Side-chain replacements in a nanobody modelled against an XRE family regulator

The starting design was a nanobody (VHH) that sat with all of its CDR loops against an XRE family transcriptional regulator from Olsenella uli, of which the sequence below may be a single domain. The structures and binding effects described here were predicted by computation, not measured in a laboratory.

Target sequence: MGERYKEASDRSADAVAAGPRSTQGERAVHENNLRYLRDKVGLSQVQVAAQLGVSSKTYSSWETGRTELGAERIRALCDLLGCTPNDVLGYRGHTSFAPVTTIEETIVDLYGRLAPNVRMAVLEIMRDSAKKRRPR

Starting nanobody: QVQLVESGGGLVRTGGSLRLSCAASGSISSRYLAKWYRQAPGLQREWIATILPKGKTFYASSVEGRFTGSRENEETVYLYLNNLEPEDTAVYYCEVFDYSTGRDYWGQGTQVTVSS

The predicted pose of the binder on its target:
Amino acid sequence: MGERYKEASDRSADAVAAGPRSTQGERAVHENNLRYLRDKVGLSQVQVAAQLGVSSKTYSSWETGRTELGAERIRALCDLLGCTPNDVLGYRGHTSFAPVTTIEETIVDLYGRLAPNVRMAVLEIMRDSAKKRRPR
Amino acid sequence: QVQLVESGGGLVRTGGSLRLSCAASGSISSRYLAKWYRQAPGLQREWIATILPKGKTFYASSVEGRFTGSRENEETVYLYLNNLEPEDTAVYYCEVFDYSTGRDYWGQGTQVTVSS
Repeated sequence: MGERYKEASDRSADAVAAGPRSTQGERAVHENNLRYLRDKVGLSQVQVAAQLGVSSKTYSSWETGRTELGAERIRALCDLLGCTPNDVLGYRGHTSFAPVTTIEETIVDLYGRLAPNVRMAVLEIMRDSAKKRRPR
Repeated sequence: QVQLVESGGGLVRTGGSLRLSCAASGSISSRYLAKWYRQAPGLQREWIATILPKGKTFYASSVEGRFTGSRENEETVYLYLNNLEPEDTAVYYCEVFDYSTGRDYWGQGTQVTVSS
């Protein structure tokens, strides 16, 4: 599972350089996708901090995983970055329906954009085609 | 597959305005962001604007209040270019990042030329 929360951040073979020498004993277990998401949006840490009304030092501590994000902070970041808490946390679940789920999301999105009469036509085609397929 | 198509570029005099558009030829999820970039000959590509899924926008300082990005629907993103100057001459590109799939899509670009 890519959700093995601790494995990648805590177990580096050469992680002595990432040890707690000059830090306050922070745990690296609060990993998140904030840097990736922020880079995709195109904002600096200073800009995100300003939008949230916090210092850039505070925001940086969230982004590096030094400080744990609370639910209110996650909601604010999601509103700002246009993402979901799952995106921020990197949470997809262990048994996700990833390939089927992605296709299903696309189908639902496309279907919702169709005019009502077109929706009916699409459903009829799908129904007829599904009847012709042999089950496996 | 999704292709993005930019349009609205052209030749305009200094102080003029243009509206660029970026439209998808296929389906993108409702959860995407759009970005505008430009690239002048021999220079690095410059980020100029980001438009979030709910319409909030951010701009590079180089386009301070002259450019405005917007979304009118799920399929089309605009960039309004006002008070154009010769240094705004470039190929303008849109990029769409789909949060649901993690995929990036790029357009081929549209040329903007600002003459004295």

Residues are numbered sequentially along each chain, not by an antibody scheme. One part of the site was a target helix carrying Tyr36, Lys40 and Val41. The binder's Phe97 (CDR3) rested on Tyr36 and Lys40, and its Leu33 (CDR1) on Lys40 and Val41. Target Lys40 also formed a salt bridge with binder Asp104 (CDR3) and accepted a backbone hydrogen bond from binder Lys35 (CDR1). From CDR2, Thr50, Leu52 and Phe58 gathered around target Val41.

The other part was the stretch from target Leu81 to Asp87, where a helix ended in a loop. The binder's Pro53 (CDR2) and Tyr99 (CDR3) lay against that loop, and its Arg31 (CDR1) touched target Thr84 and paired with target Asp87. Each step below made one replacement in the parent sequence, meaning the best design up to that point.

Step 1. Ser100→His, in CDR3, scored about level with the parent sequence. The serine had only grazed target Arg92, and the histidine found no lasting partner. A larger polar ring apparently offered little at this edge of the interface, and the serine stayed.

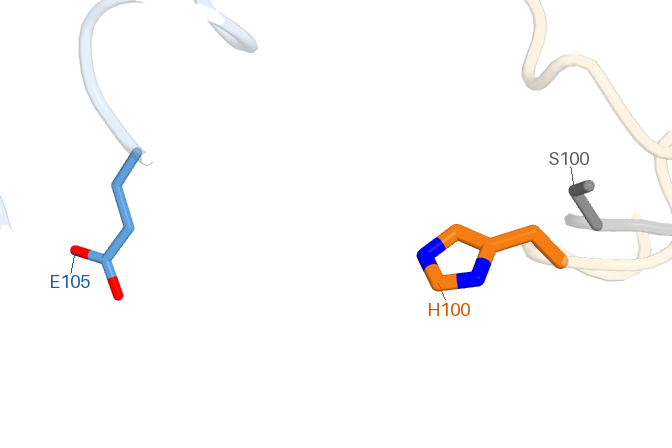
Ser100→His near target Glu105, with the old side chain in gray, the new one in orange and target residues in blue, as in all the close-ups. In every panel, a dashed line is a polar contact in that particular model; a bond that most other predictions lack is treated as absent in the text.

Step 2. Asp104→Glu, in CDR3, left predicted binding essentially unchanged. Glutamate carries the same negative charge on a chain one carbon longer, and it preserved the salt bridge to target Lys40, although the binder shifted on the target. The extra reach brought no evident benefit, so the aspartate was retained.

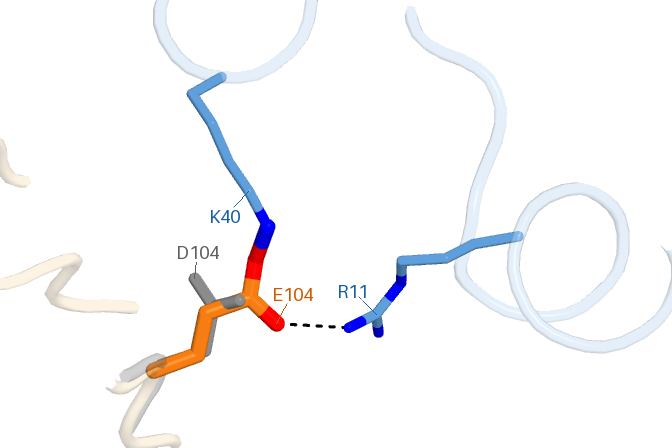
Asp104→Glu with target Arg11 and Lys40, the old binder laid onto the new pose.

Step 3. With Pro53→Asn, in CDR2, predicted affinity held about steady. The proline ring had rested against Gly82 in the target loop, whereas the asparagine only brushed it, and the pose moved. Giving up that contact at no clear cost suggested that it contributed little. The parent sequence kept its proline.

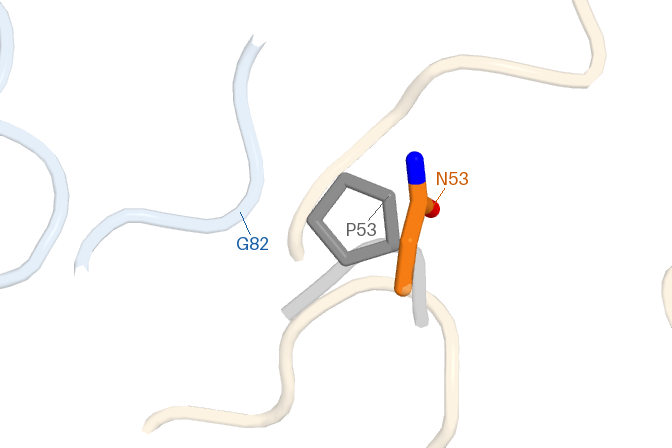
Pro53→Asn beside target Gly82, the old binder laid onto the new pose.

Step 4. Phe58→His, in CDR2, gave a better predicted binder. The phenylalanine had lain against target Val41 and Leu43. Histidine let go of Val41, stayed on Leu43 and added a hydrogen bond to the backbone of target Leu80. Near the end of a helix, backbone carbonyls often lack partners, so a flat ring that can also donate a hydrogen bond plausibly suited this spot. The binder also resettled, bringing its Leu52 onto target Gly82 and its Lys56 onto target Leu80. The gain came despite binder Glu74 moving close to the like-charged target Glu105. His58 was carried forward.

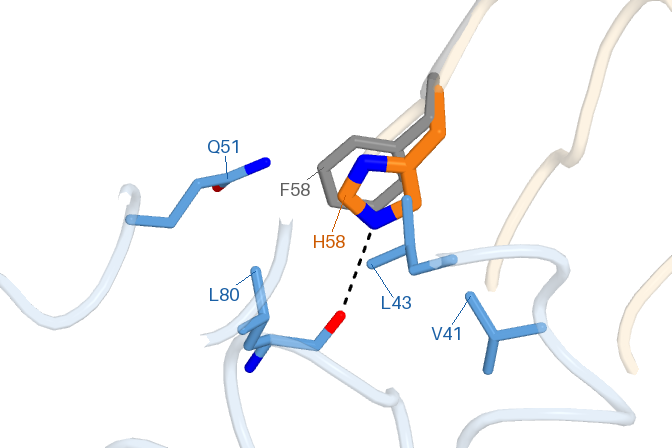
Phe58→His among target Val41, Leu43, Gln51 and Leu80, the old binder laid onto the new pose.

Step 5. Phe97→Trp, in CDR3, raised predicted affinity. Like the phenylalanine, the tryptophan lay on target Tyr36 and Lys40, but its larger ring system also reached Leu37 of the same helix. An aromatic ring, a leucine and the hydrocarbon stem of a lysine make a good bed for an indole, and fuller coverage of it probably explained the improvement. Nearby, binder Tyr99 gained a hydrogen bond to the backbone of target Gly82. Trp97 joined His58 in the parent sequence.

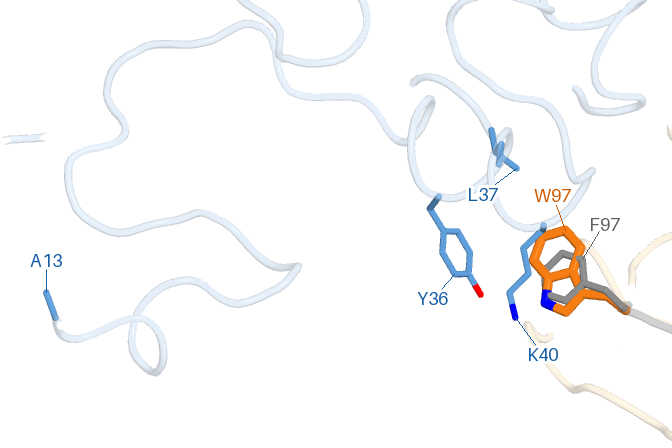
Phe97→Trp with target Ala13, Tyr36, Leu37 and Lys40.

Step 6. Asp104→Asn scored far below the parent sequence. The aspartate had been paired with target Lys40, and asparagine has nearly the same shape without the charge. Loss of that attraction was a possible cause, but the variant could not be placed reliably on the target, so there were no new contacts against which to check the idea. The replacement was discarded.

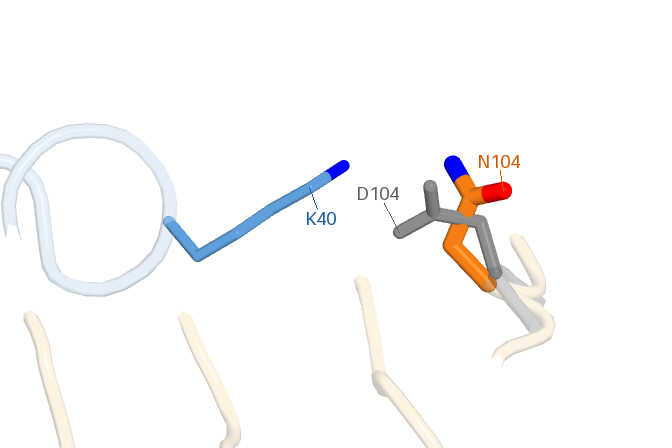
Asp104→Asn near target Lys40, the variant laid onto the earlier design's pose.

Step 7. Gly102→Arg, in CDR3, made no appreciable difference to predicted binding. The glycine had been at the fringe of target Tyr36, and the arginine lay against it. Arginine often sits well on aromatic rings, but immobilizing so flexible a side chain has a cost, which may have offset the added contact. Glycine remained in place.

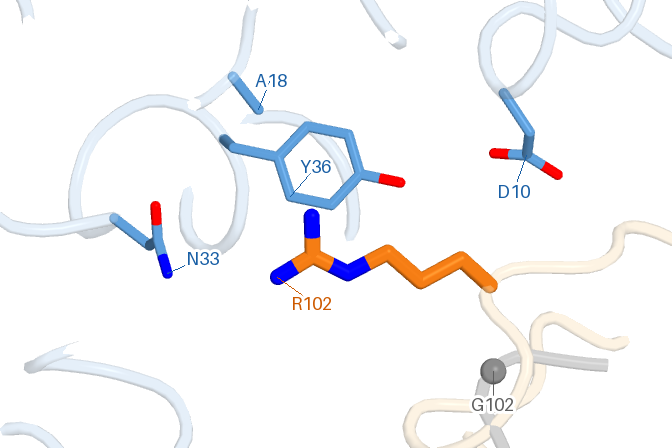
Gly102→Arg with target Asp10, Ala18, Asn33 and Tyr36.

Step 8. Tyr99→Leu, in CDR3, was inferior by the score. The tyrosine had touched target Leu37, Gly82 and Cys83 while hydrogen bonding to the backbone of Leu81 and Gly82. Leucine, shorter and with no polar group, kept only the contact with Cys83. As the pose shifted, binder Leu33 gained contact with target Lys40, but binder Lys56 left target Leu80. Hydrophobic character alone seemed insufficient at this position, and the tyrosine was kept.

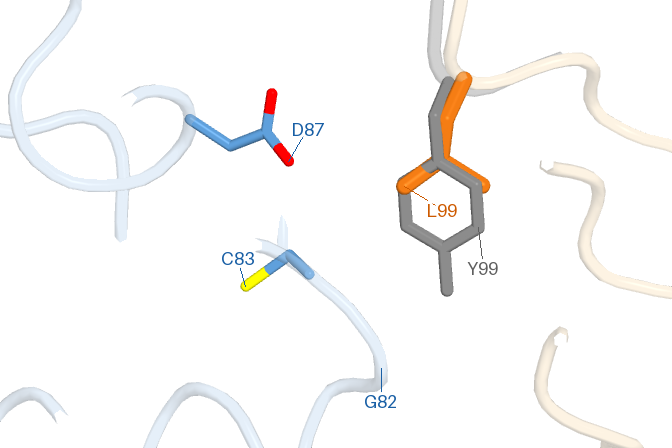
Tyr99→Leu with target Gly82, Cys83 and Asp87, the old binder laid onto the new pose.

Step 9. Asp104→Glu, now made in a parent sequence carrying His58 and Trp97, sharply reduced predicted binding. No trustworthy pose emerged, so the fate of the salt bridge to target Lys40 was unknown. The same replacement had been neutral in step 2, which showed that tolerance in one background need not transfer to another. Since glutamate kept the charge, charge alone could not account for the behavior of this position. Asp104 stayed.

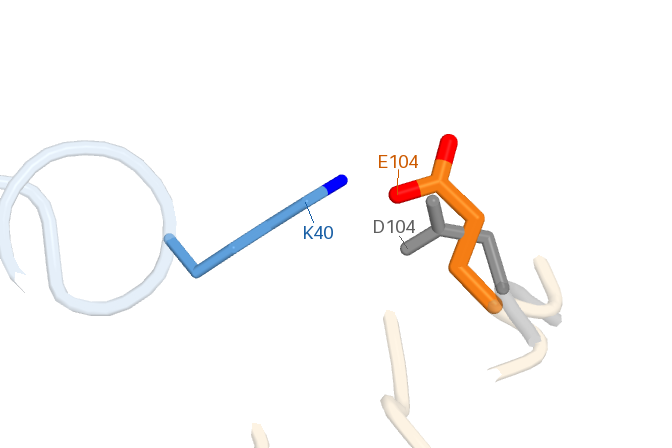
Asp104→Glu near target Lys40, the variant laid onto the earlier design's pose.

Step 10. Tyr99→Thr produced a much poorer predicted binder. Threonine has a hydroxyl, as tyrosine does, but holds it close to the main chain, and it made no stable contact with the target. The binder moved, and although its Leu33 gained target Lys40, its Lys56 came off target Leu80 and its Ser30 (CDR1) lost hydrogen bonds to the backbone of target Val100. Together with step 8, this suggested that the position needed both the broad ring and a hydroxyl held out at its far end. The parent sequence was left as it was.

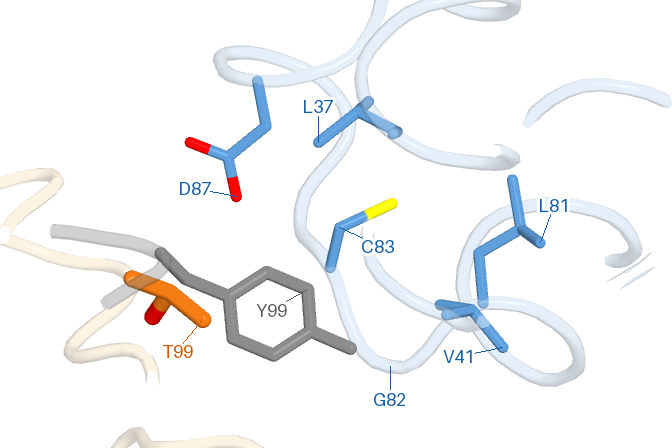
Tyr99→Thr with target Leu37, Val41, Leu81, Gly82, Cys83 and Asp87.

Step 11. Asp104→Gln scored roughly the same as the parent sequence. The salt bridge to target Lys40 disappeared, and the glutamine had no consistent partner. In the shifted pose, binder Ser30 lost its hydrogen bonds to target Val100, while binder Glu74 was no longer close to target Glu105. Relief of that repulsion may have offset the losses. The salt bridge thus appeared dispensable in this variant, and the contacts did not explain why glutamine was tolerated when asparagine and glutamate, in the same parent sequence, were not. Aspartate was retained.

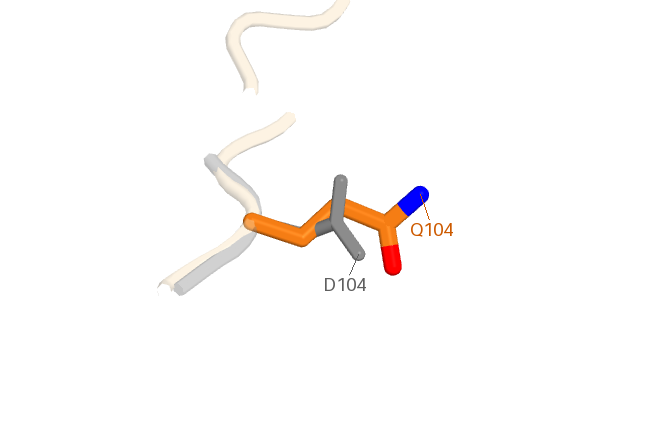
Asp104→Gln, the old binder laid onto the new pose, with no target residue near enough to be drawn.

Step 12. Predicted binding improved with Tyr32→Trp, in CDR1. The tyrosine had made only glancing contact with target Thr102, and the tryptophan made none that persisted. Elsewhere, binder Pro53 came away from target Gly82 and binder Tyr99 from target Leu37. These contacts did not explain the gain; the larger ring may have supported the binder's own loops, but that was conjecture. Trp32 was carried forward alongside His58 and Trp97.

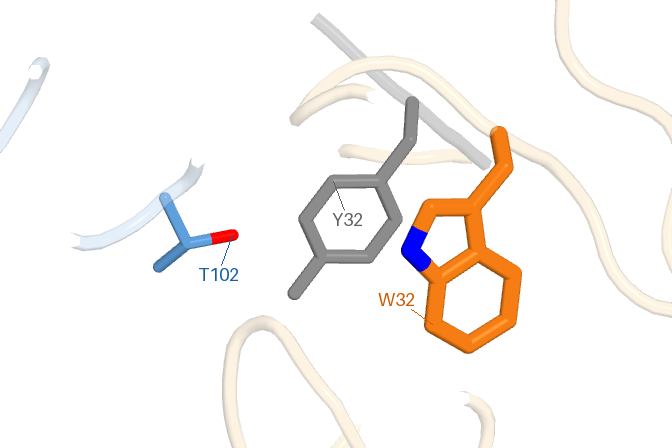
Tyr32→Trp beside target Thr102.

Step 13. Thr50→Asn, in CDR2, lowered predicted affinity. The threonine had both hydrogen bonded to the backbone of target Val41 and pressed against that residue. Asparagine kept the hydrogen bond but lost the close fit, probably because it lacks threonine's methyl group. The pose also changed, and binder Ser30 lost its backbone hydrogen bond with target Val100 and its hold on target Glu105, so the cost may not have been purely local. Thr50 was kept.

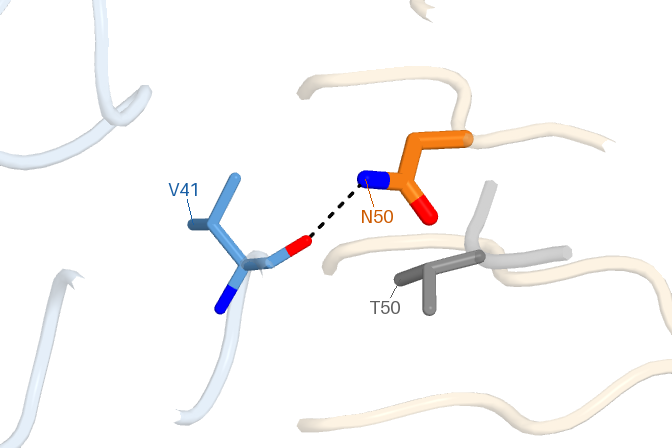
Thr50→Asn beside target Val41.

Step 14. Leu52→Met, in CDR2, scored below the parent sequence. The branched leucine had fitted against target Val41, Leu81 and Gly82, and the more flexible methionine missed Gly82. The binder shifted into new hydrogen bonds, from its Arg31 and Lys35 to the backbone of target Gly82 and Asp39 respectively, and from its Lys56 to target Gln51. However, binder Ser30 again parted from target Val100 and Glu105. The added polar contacts apparently did not repay what was lost, and the leucine stayed.

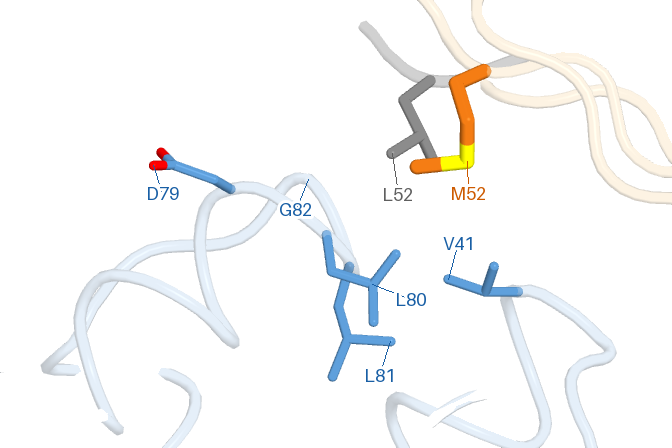
Leu52→Met with target Val41, Asp79, Leu80, Leu81 and Gly82, the old binder laid onto the new pose.

Step 15. Predicted affinity fell steeply with Lys56→Leu, in CDR2. The lysine had lain against target Leu80, a contact that a leucine might seem suited to make, yet the variant had no dependable pose. Lysine can offer a hydrocarbon stem while leaving its charged tip in water, and that combination may have mattered, but without a pose the cause remained unsettled. The replacement was dropped.

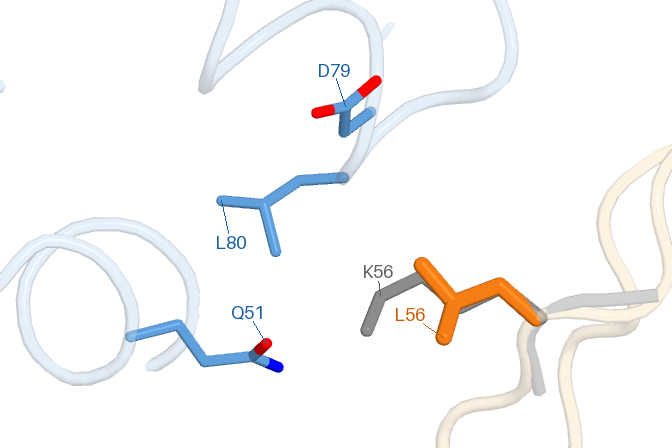
Lys56→Leu near target Gln51, Asp79 and Leu80, the variant laid onto the earlier design's pose.

Step 16. His58→Phe, which restored the starting residue, was inferior by the score. By now the histidine touched target Leu43 and Leu80 and hydrogen bonded to target Gln51 and the backbone of Leu80. Phenylalanine kept both leucines and added target Val41, but could form neither hydrogen bond. Binder Leu52 also lost target Gly82, and binder Lys56 lost target Leu80, undoing gains from step 4. Agreement in both directions supported the inference that the ring's polar atoms helped seat CDR2. His58 was retained.

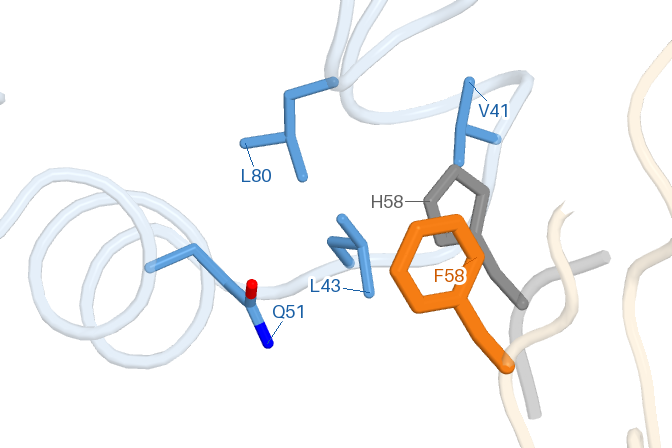
His58→Phe among target Val41, Leu43, Gln51 and Leu80.

The best design overall was the one from step 12, carrying Tyr32→Trp, Phe58→His and Phe97→Trp. It scored far above the starting design, although its interface was predicted with only moderate confidence.

Final nanobody: QVQLVESGGGLVRTGGSLRLSCAASGSISSRWLAKWYRQAPGLQREWIATILPKGKTHYASSVEGRFTGSRENEETVYLYLNNLEPEDTAVYYCEVWDYSTGRDYWGQGTQVTVSS

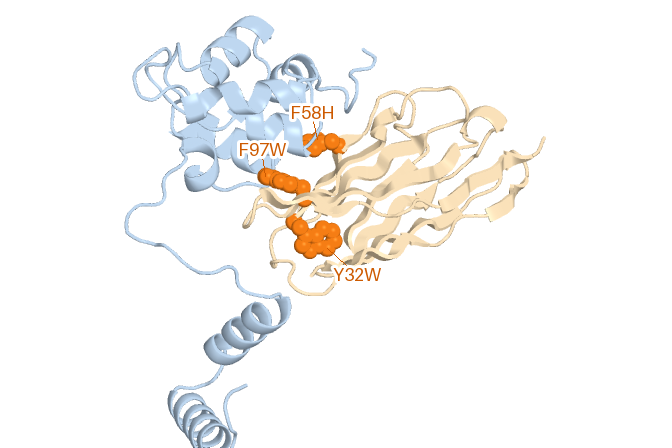
The whole final complex, with the target in pale blue, the binder in pale orange and the side chains that differ from the start as orange spheres.

Taken together, the predictions favored a binder that covered the target's nonpolar patches while hydrogen bonding to the backbone beside them. They preferred a large aromatic, tryptophan, at binder position 97 over target Tyr36, Leu37 and Lys40, and tyrosine at 99 to reach the backbone of target Leu81 and Gly82. In CDR2 they favored threonine at 50 and leucine at 52 around target Val41, lysine at 56 on target Leu80, and a hydrogen-bonding ring, histidine, at 58 between target Leu43, Gln51 and Leu80. Tryptophan at binder position 32 helped for reasons the contacts did not reveal, and aspartate at 104, facing target Lys40, was the safest choice at an erratic position.

The predictions argued against smaller side chains at binder position 99, asparagine at 50, methionine at 52, leucine at 56, phenylalanine at 58 and, once His58 and Trp97 were present, asparagine or glutamate at 104. The replacements tried at 53, 100 and 102 made little difference. The final model also had binder Ser30 on target Val100 and Glu105, Arg31 paired with target Asp87, Leu33 on target Val41 and Lys35 on target Lys40, but these binder residues were never replaced, so their preferences remained untested.